A leucine on a helix near the end of the bacterial FeS assembly SUF system protein offers a hydrophobic foothold to our starting nanobody. Every structure and binding effect described here is computed, and none has been measured.

Target: MEPLRRRFPLGAATGEGGEVAPTPAAPPHPGGGPPGTCAPACEPLRQRVIAALHTVHDPELPADLVELGLVYRLDVEAGGQVAIAMTLTAPGCPVAQTFPGEVEQTVRQVAGVTEAKVTLVWDPPWGPDRMSQVARLQVGML

Starting binder: QVQLVESGGGLVQAGGSLRLSCAASGSISSFKVLGWYRQAPGKQRELVAAINRKGGIAYADSVKGRFTLSRDNAKNTVYLQMNSLKPEDTAVYYCNVIQGGHYWGQGTQVTVSS

Backbone model:
């Protein structure tokens, strides 16, 4: 496994993101899943979607995208519509054109999902501080 | 499919000890990460302890020094030794492995009375 230091340069330039609401520097999502909207009736569907997202790995890091902290928002509606805001480890990542479609396809296969839309967001920029302890174990930082 | 069966839960007085076991249907030496999570009523499931193939271990801060994760590859079993138990440790404990995704056992109840 390559060391993560090449993917997360210290002192990286601060993101020049748009005027979205500030996202607090959140810890990784060890069991609660990404923030977002879900009426109580769709919570079982939301949990199935989160389980499916745990099967999707970053193409370069040996950890799933939820444990890496790449999913910034997960919205689930009563009709089975799922909206995901996610990022990648770097803005120039070569998979930016294809990876969102892979995530959408995985989520569409979940029972009860009628639509899935993945939007890439770059603000706030991702950093290693968003990784869970489990992600750190998966990538060999521990 | 990986199947996981937890055992060793029960009722114990504060300050007591329990040892949880998780038997896996496959070879545990092949899993990327294996360990334990817990979920108390009204709370989200949280990591308790996990170990990777290389022996790297993570513990939740609330259990460090009291809980010990171990494995026996020959028996395909993961253990959680829980010492100095507190009422706050009351939860359903779930065995977990990661291989292409998370796999979960059915859970075992641990209740610590004061």
């Amino acid at each position: 496994m390559e060391p993560l230091r090449r993917r997360f340069p210290l002192g990286a330039a601060t993101g020049e993101g748009g005027e979205v609401a500030p996202t607090p520097a959140a810890p990784p999502h060890p069991g609660g899943g990404p923030p977002g909207t879900c009426a109580p009736a769709c919570e079982p569907l939301r949990q199935r979607v989160i389980a499916a997202l745990h099967t999707v790995h970053d193409p370069e890091l040996p950890a799933d995208l939820v444990e890496l902290g790449l999913v910034y928002r997960l919205d689930v509606e009563a009709g089975g519509q799922v909206a995901i805001a996610m990022t990648l480890t770097a803005p120039g990542c070569p998979v930016a054109q294809t990876f969102p479609g892979e995530v959408e396809q995985t989520v569409r296969q979940v029972a009860g999902v009628t639509e899935a839309k993945v939007t890439l967001v770059w603000d706030p920029p991702w950093g290693p501080d968003r990784m869970s302890q489990v992600a750190r174990l998966q990538v060999g930082m521990l | 499919q990986v199947q996981l069966v937890e055992s060793g839960g029960g009722l114990v007085q504060a300050g007591g000890s329990l040892r949880l076991s998780c038997a896996a249907s496959g070879s545990i030496s092949s899993f990327k990460v294996l360990g334990w999570y817990r979920q108390a009523p009204g709370k989200q499931r949280e990591l308790v302890a996990a170990i990777n193939r290389k022996g790297g271990i993570a513990y939740a801060d609330s259990v460090k020094g009291r809980f010990t994760l171990s494995r026996d590859n020959a028996k395909n079993t993961v253990y959680l030794q829980m010492n100095s138990l507190k009422p706050e440790d009351t939860a359903v404990y779930y065995c977990n492995v990661i291989q292409g995704g998370h796999y979960w056992g059915q859970g075992t109840q641990v209740t610590v009375s004061s």

Numbering is sequential along each chain, not by an antibody scheme. The leucine is target L137, and binder V33, L47, N52, A58 and I98 gather around it and its neighbors Q133, V134 and Q138.

## Variant 1: positions 33 and 56

We change V to H at position 33 in CDR1 and G to R at position 56 in CDR2. V33 rests against target L137 and Q138, while G56 grazes L137 and L142. In summary, the pair is a large predicted setback. No reliable pose emerges, perhaps because larger, polar side chains fit poorly beside these leucines.

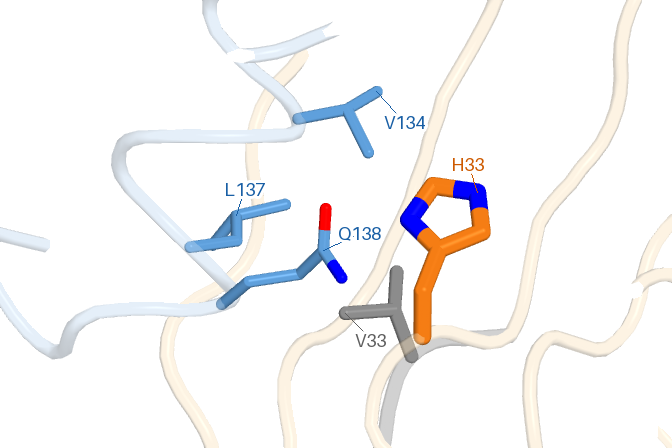
V to H at position 33 near target V134, L137 and Q138, with the old side chain gray, the new one orange and the target blue. Here and below, any dashes link polar atoms that lie close in one sampled model; the text goes by what most predictions agree on, which may be fewer bonds.

## Variant 2: positions 58, 100 and 101

Next come A to Y at position 58 and, in CDR3, G to R at 100 and G to F at 101. A58 contacts target Q133 and L137; neither glycine has a steady partner. Against the parent, this variant wins by a wide margin on predicted affinity and replaces it.

The binder repositions, with Y58 against target Q133. R100 hydrogen-bonds to the backbone of target T14 and lies against H57, bonding to it through its own backbone. F101 meets target P22, T55 and H57. Covering this unused surface probably helps, though no single mutation can take the credit.

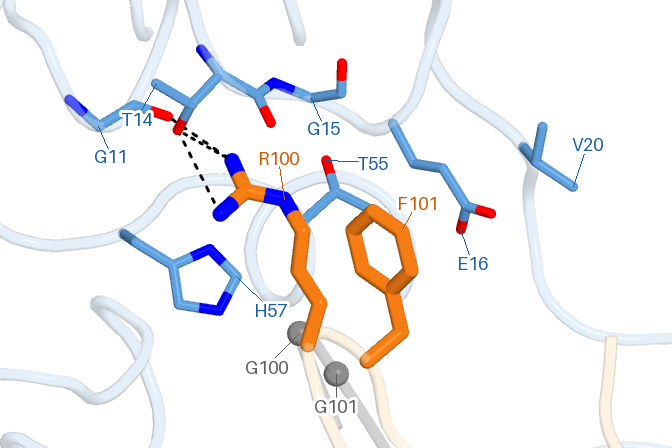
G to R at 100 and G to F at 101, near target T14, T55 and H57.

## Variant 3: positions 98 and 100

We try I to Y at position 98, which contacts target V134 and Q138, and R to G at 100, which holds T14 and H57. It would seem from the model that these leave affinity far lower. The binder cannot be placed confidently; tyrosine may crowd the helix while glycine loosens CDR3.

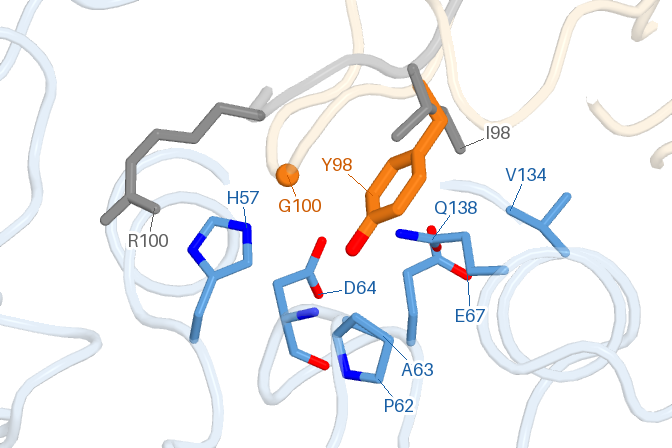
I to Y at 98 and R to G at 100, near target H57, V134 and Q138.

## Variant 4: positions 58 and 101

Y to M at position 58 and F to V at 101 replace the rings lying on target Q133 and on P22, T55 and H57, respectively. The short version: much worse binding is expected. Without a dependable pose, we can only suspect that these surfaces prefer broad, flat side chains.

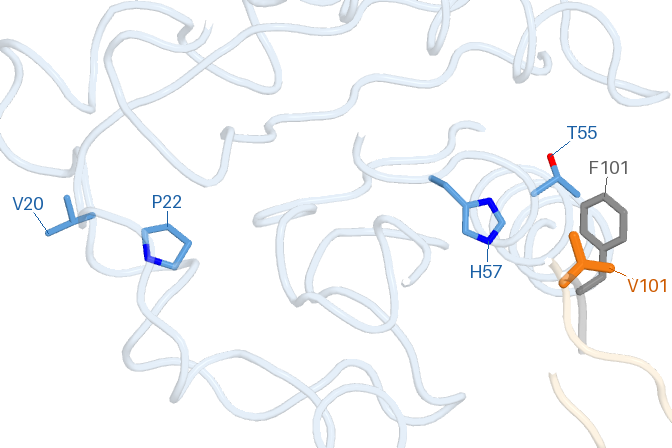
F to V at 101, near target V20, P22, T55 and H57.

## Variant 5: positions 100 and 101

R to E at position 100 and F to W at 101 alter neighbors that both lean on target H57. In summary, the prediction is a major setback. The pose is uncertain, but glutamate might be repelled by nearby target E16, and tryptophan might be too bulky.

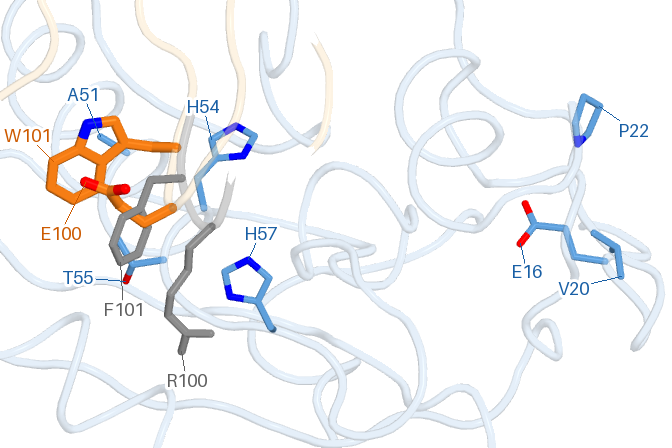
R to E at 100 and F to W at 101, near target E16, P22 and H57.

## Variant 6: positions 33, 100 and 101

We combine V to T at position 33, R to K at 100 and F to Y at 101. V33 sits on the target's L137 helix, the others on its H57. Against the parent, the variant loses heavily on modelled affinity.

In a shifted pose, T33 keeps its contacts, but K100 only brushes target E19 and H57, and Y101 moves to A21. Binder N52 loses a hydrogen bond to target L142, which Y58 now touches, and H102 trades target E67 for D64. Even conservative mutations can apparently unseat a loop when combined.

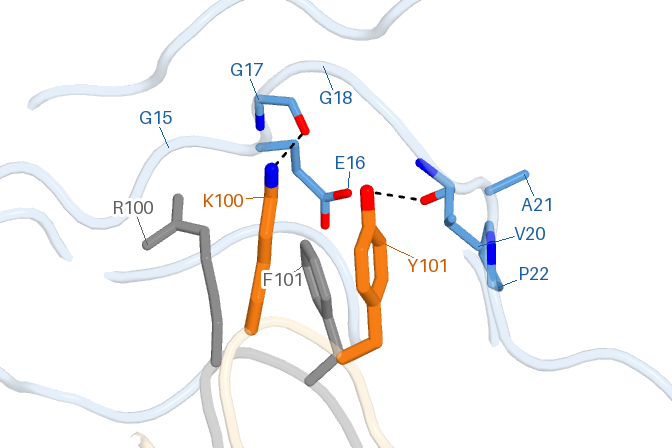
R to K at 100 and F to Y at 101, near target E16, A21 and P22.

## Variant 7: positions 34 and 57

Now take L to A at position 34, which has no steady target contact, and I to M at 57, which skims target L137. It would seem that these leave predicted affinity higher, and both carry forward. M57 lightly touches target L137 and L142, A34 has no steady partner, and framework R45 gains a hydrogen bond to target H29. The local contacts do not explain the gain, which may be indirect.

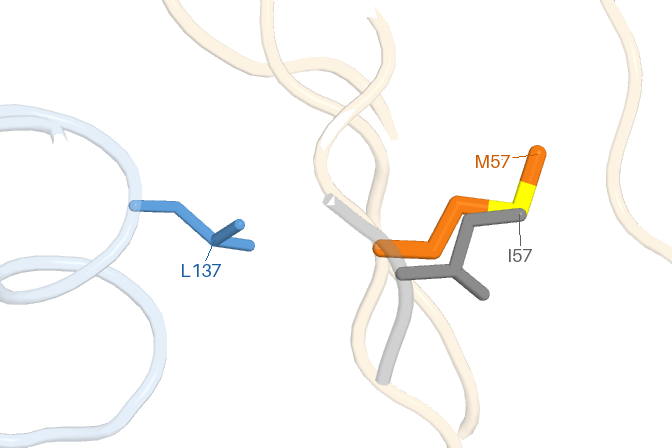
I to M at 57, beside target L137.

## Variant 8: positions 52 and 58

We change N to P at position 52 and Y to W at 58. N52 touches target L137 and hydrogen-bonds to its backbone; Y58 rests on Q133. The short version of the prediction: far worse binding. No trustworthy pose results. Proline cannot donate that hydrogen bond and may distort CDR2, though the larger ring could also contribute.

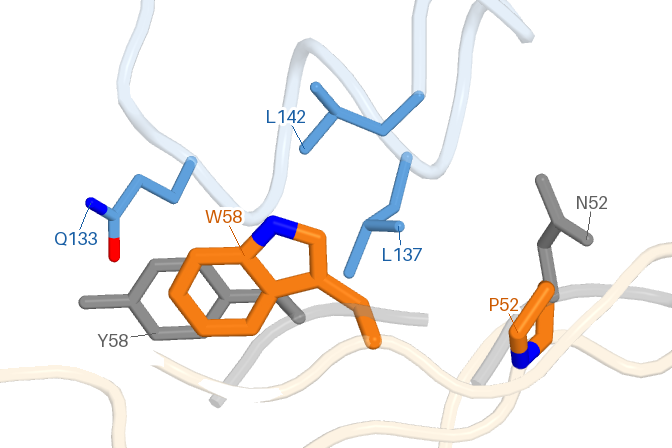
N to P at 52 and Y to W at 58, near target Q133, L137 and L142.

## Variant 9: positions 33 and 58

V to T at position 33 and Y to H at 58 alter residues touching target L137, Q138 and Q133. The computed summary is a large setback. Placement is unreliable, and the added polarity may weaken packing against this helix.

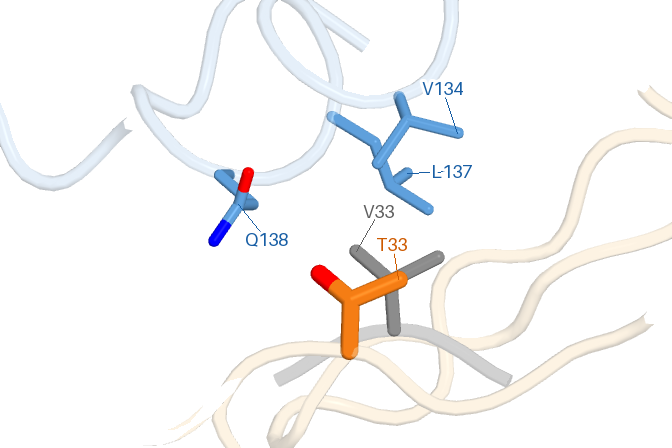
V to T at 33, near target V134, L137 and Q138.

## Variant 10: positions 98, 100 and 101

We try I to F at position 98, R to D at 100 and F to L at 101. I98 contacts target V134 and Q138, R100's backbone bonds to target E19 and H57, and F101 spans E19 through P22, T55 and H57. Against the parent, this variant loses badly on predicted affinity. There is no convincing pose; an acid beside target E19 and altered hydrophobic shapes are plausible causes.

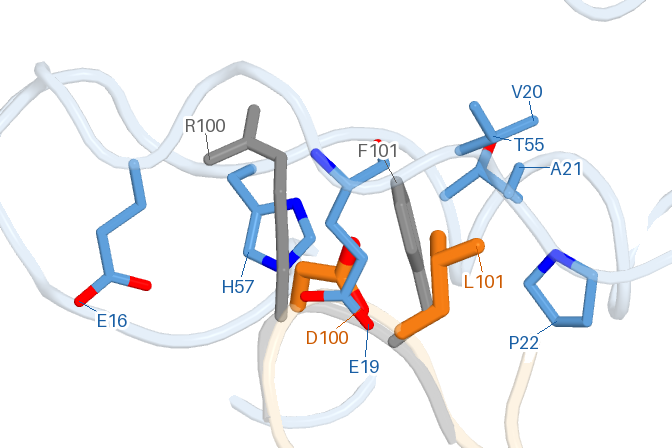
R to D at 100 and F to L at 101, near target E19, P22 and H57.

## Variant 11: positions 32 and 99

K to N at position 32 replaces a salt-bridge partner of target E16, and Q to R at 99 replaces a residue resting on E19. Modelled affinity would seem to end up higher, so this becomes the parent. N32 just reaches target A13, and R99 brushes E16 and E19. These contacts explain little, though arginine may attract the acidic loop from a distance.

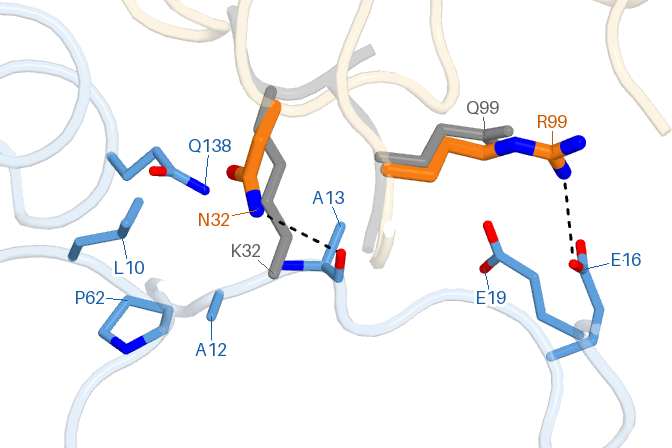
K to N at 32 and Q to R at 99, near target A13, E16 and E19.

## Variant 12: positions 32 and 54

Next are N to L at position 32, which grazes target A13, and K to D at 54, which grazes P9 and L10. The short version: worse binding is expected. L32 settles against target P62, while D54 has no steady partner. Reversing a charge near an acidic target loop may outweigh the new packing.

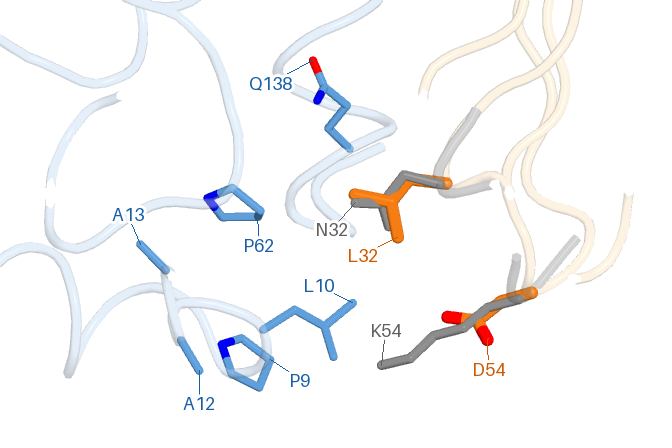
N to L at 32 and K to D at 54, near target P9, L10, A13 and P62.

## Variant 13: positions 58, 99 and 103

We combine Y to E at position 58, R to K at 99 and Y to F at 103. Y58 contacts target Q133, R99 skims the acidic loop, and Y103 lies on target E19 and P22, hydrogen-bonding to E19. In summary, this is a predicted setback.

E58 gains a hydrogen bond to target Q133, and K99 stays peripheral. F103 loses the E19 bond and P22 contact, and binder Q44 loses its bond to target G31. Those losses may outweigh the gains.

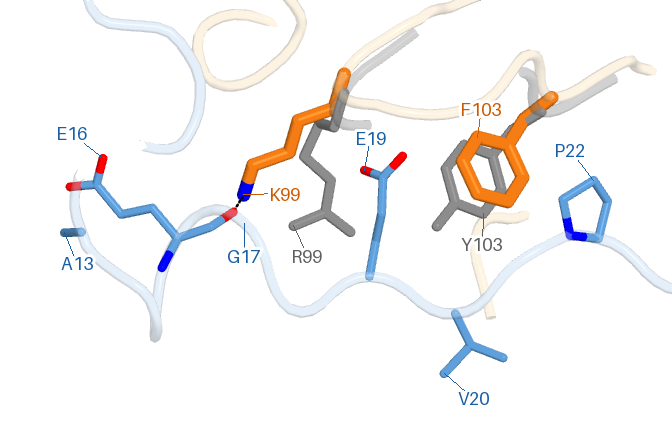
R to K at 99 and Y to F at 103, near target E16, E19 and P22.

## Variant 14: positions 58, 101 and 102

We change Y to F at position 58, F to N at 101 and H to G at 102. Y58 touches target Q133, F101 spans the P22 and H57 patch, and H102 contacts target H54 and hydrogen-bonds to E67. Against the parent, computed affinity falls far behind.

The pose moves, and F58 still meets target Q133. N101 only skims target H54, T55 and H57, G102 has no steady contact, and binder R100 and Y103 lose their bonds to E19. The damage therefore probably lies in CDR3.

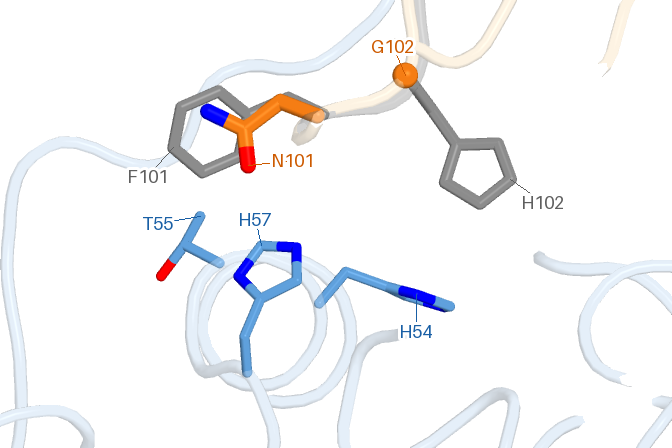
F to N at 101 and H to G at 102, near target H54, T55 and H57.

## Variant 15: positions 51 and 102

Consider I to W at position 51, which brushes target L137, and H to R at 102, the partner of target H54 and E67. It would seem that these leave predicted affinity much lower. W51 remains marginal, while R102 and R99 form salt bridges with target E67 and E19. However, packing on target H54 and H57 is lost, suggesting that charge pairs cannot replace close fit. The bulky tryptophan may also disturb the binder's fold.

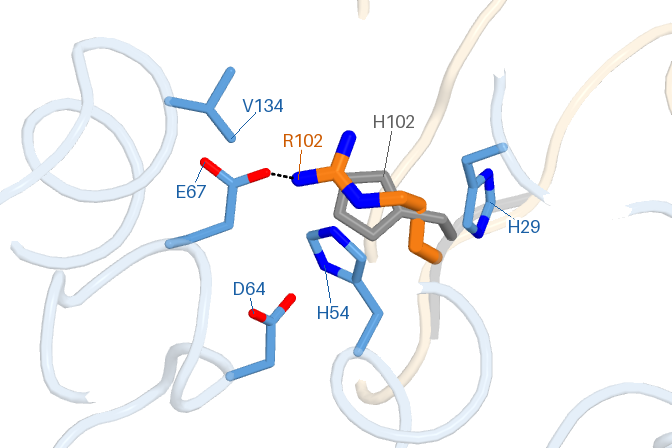
H to R at 102, near target H54, D64 and E67.

## What the predictions favor

The best design is variant 11, which includes the mutations of variants 2 and 7 and is predicted to bind far better than the start.

Final binder: QVQLVESGGGLVQAGGSLRLSCAASGSISSFNVAGWYRQAPGKQRELVAAINRKGGMYYADSVKGRFTLSRDNAKNTVYLQMNSLKPEDTAVYYCNVIRRFHYWGQGTQVTVSS

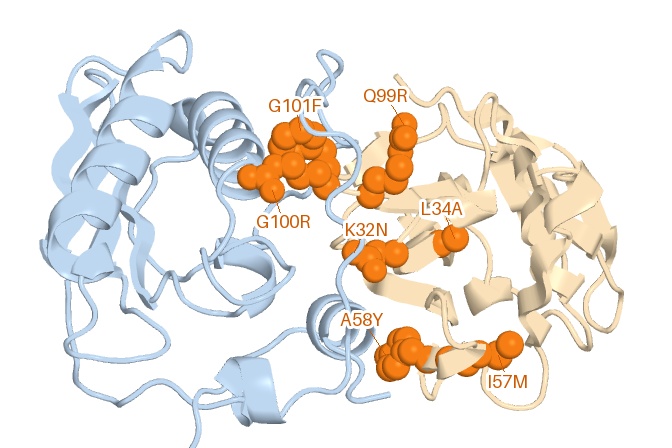
The final complex, with the target pale blue, the binder pale orange and side chains that differ from the start as orange spheres.

The predictions favor a CDR3 that bridges the target's E19 to P22 loop and its H54 to H57 region. That means arginine at binder position 100, phenylalanine at 101, histidine at 102 to bond with target E67, and tyrosine at 103 to bond with E19.

Against the target's Q133 to Q138 helix, they favor compact hydrophobic residues at binder 33 and 98, a hydrogen-bonding asparagine at 52 and tyrosine at 58, supported by L47. Framework Q44, R45, Y94 and W104 hold the target loop from A26 to G31.

They disfavor acids at binder 54 and 100, rings at 98, proline at 52, replacing F101, and trading snug packing for salt bridges. Because every variant combines mutations, each of these single-position preferences remains an inference.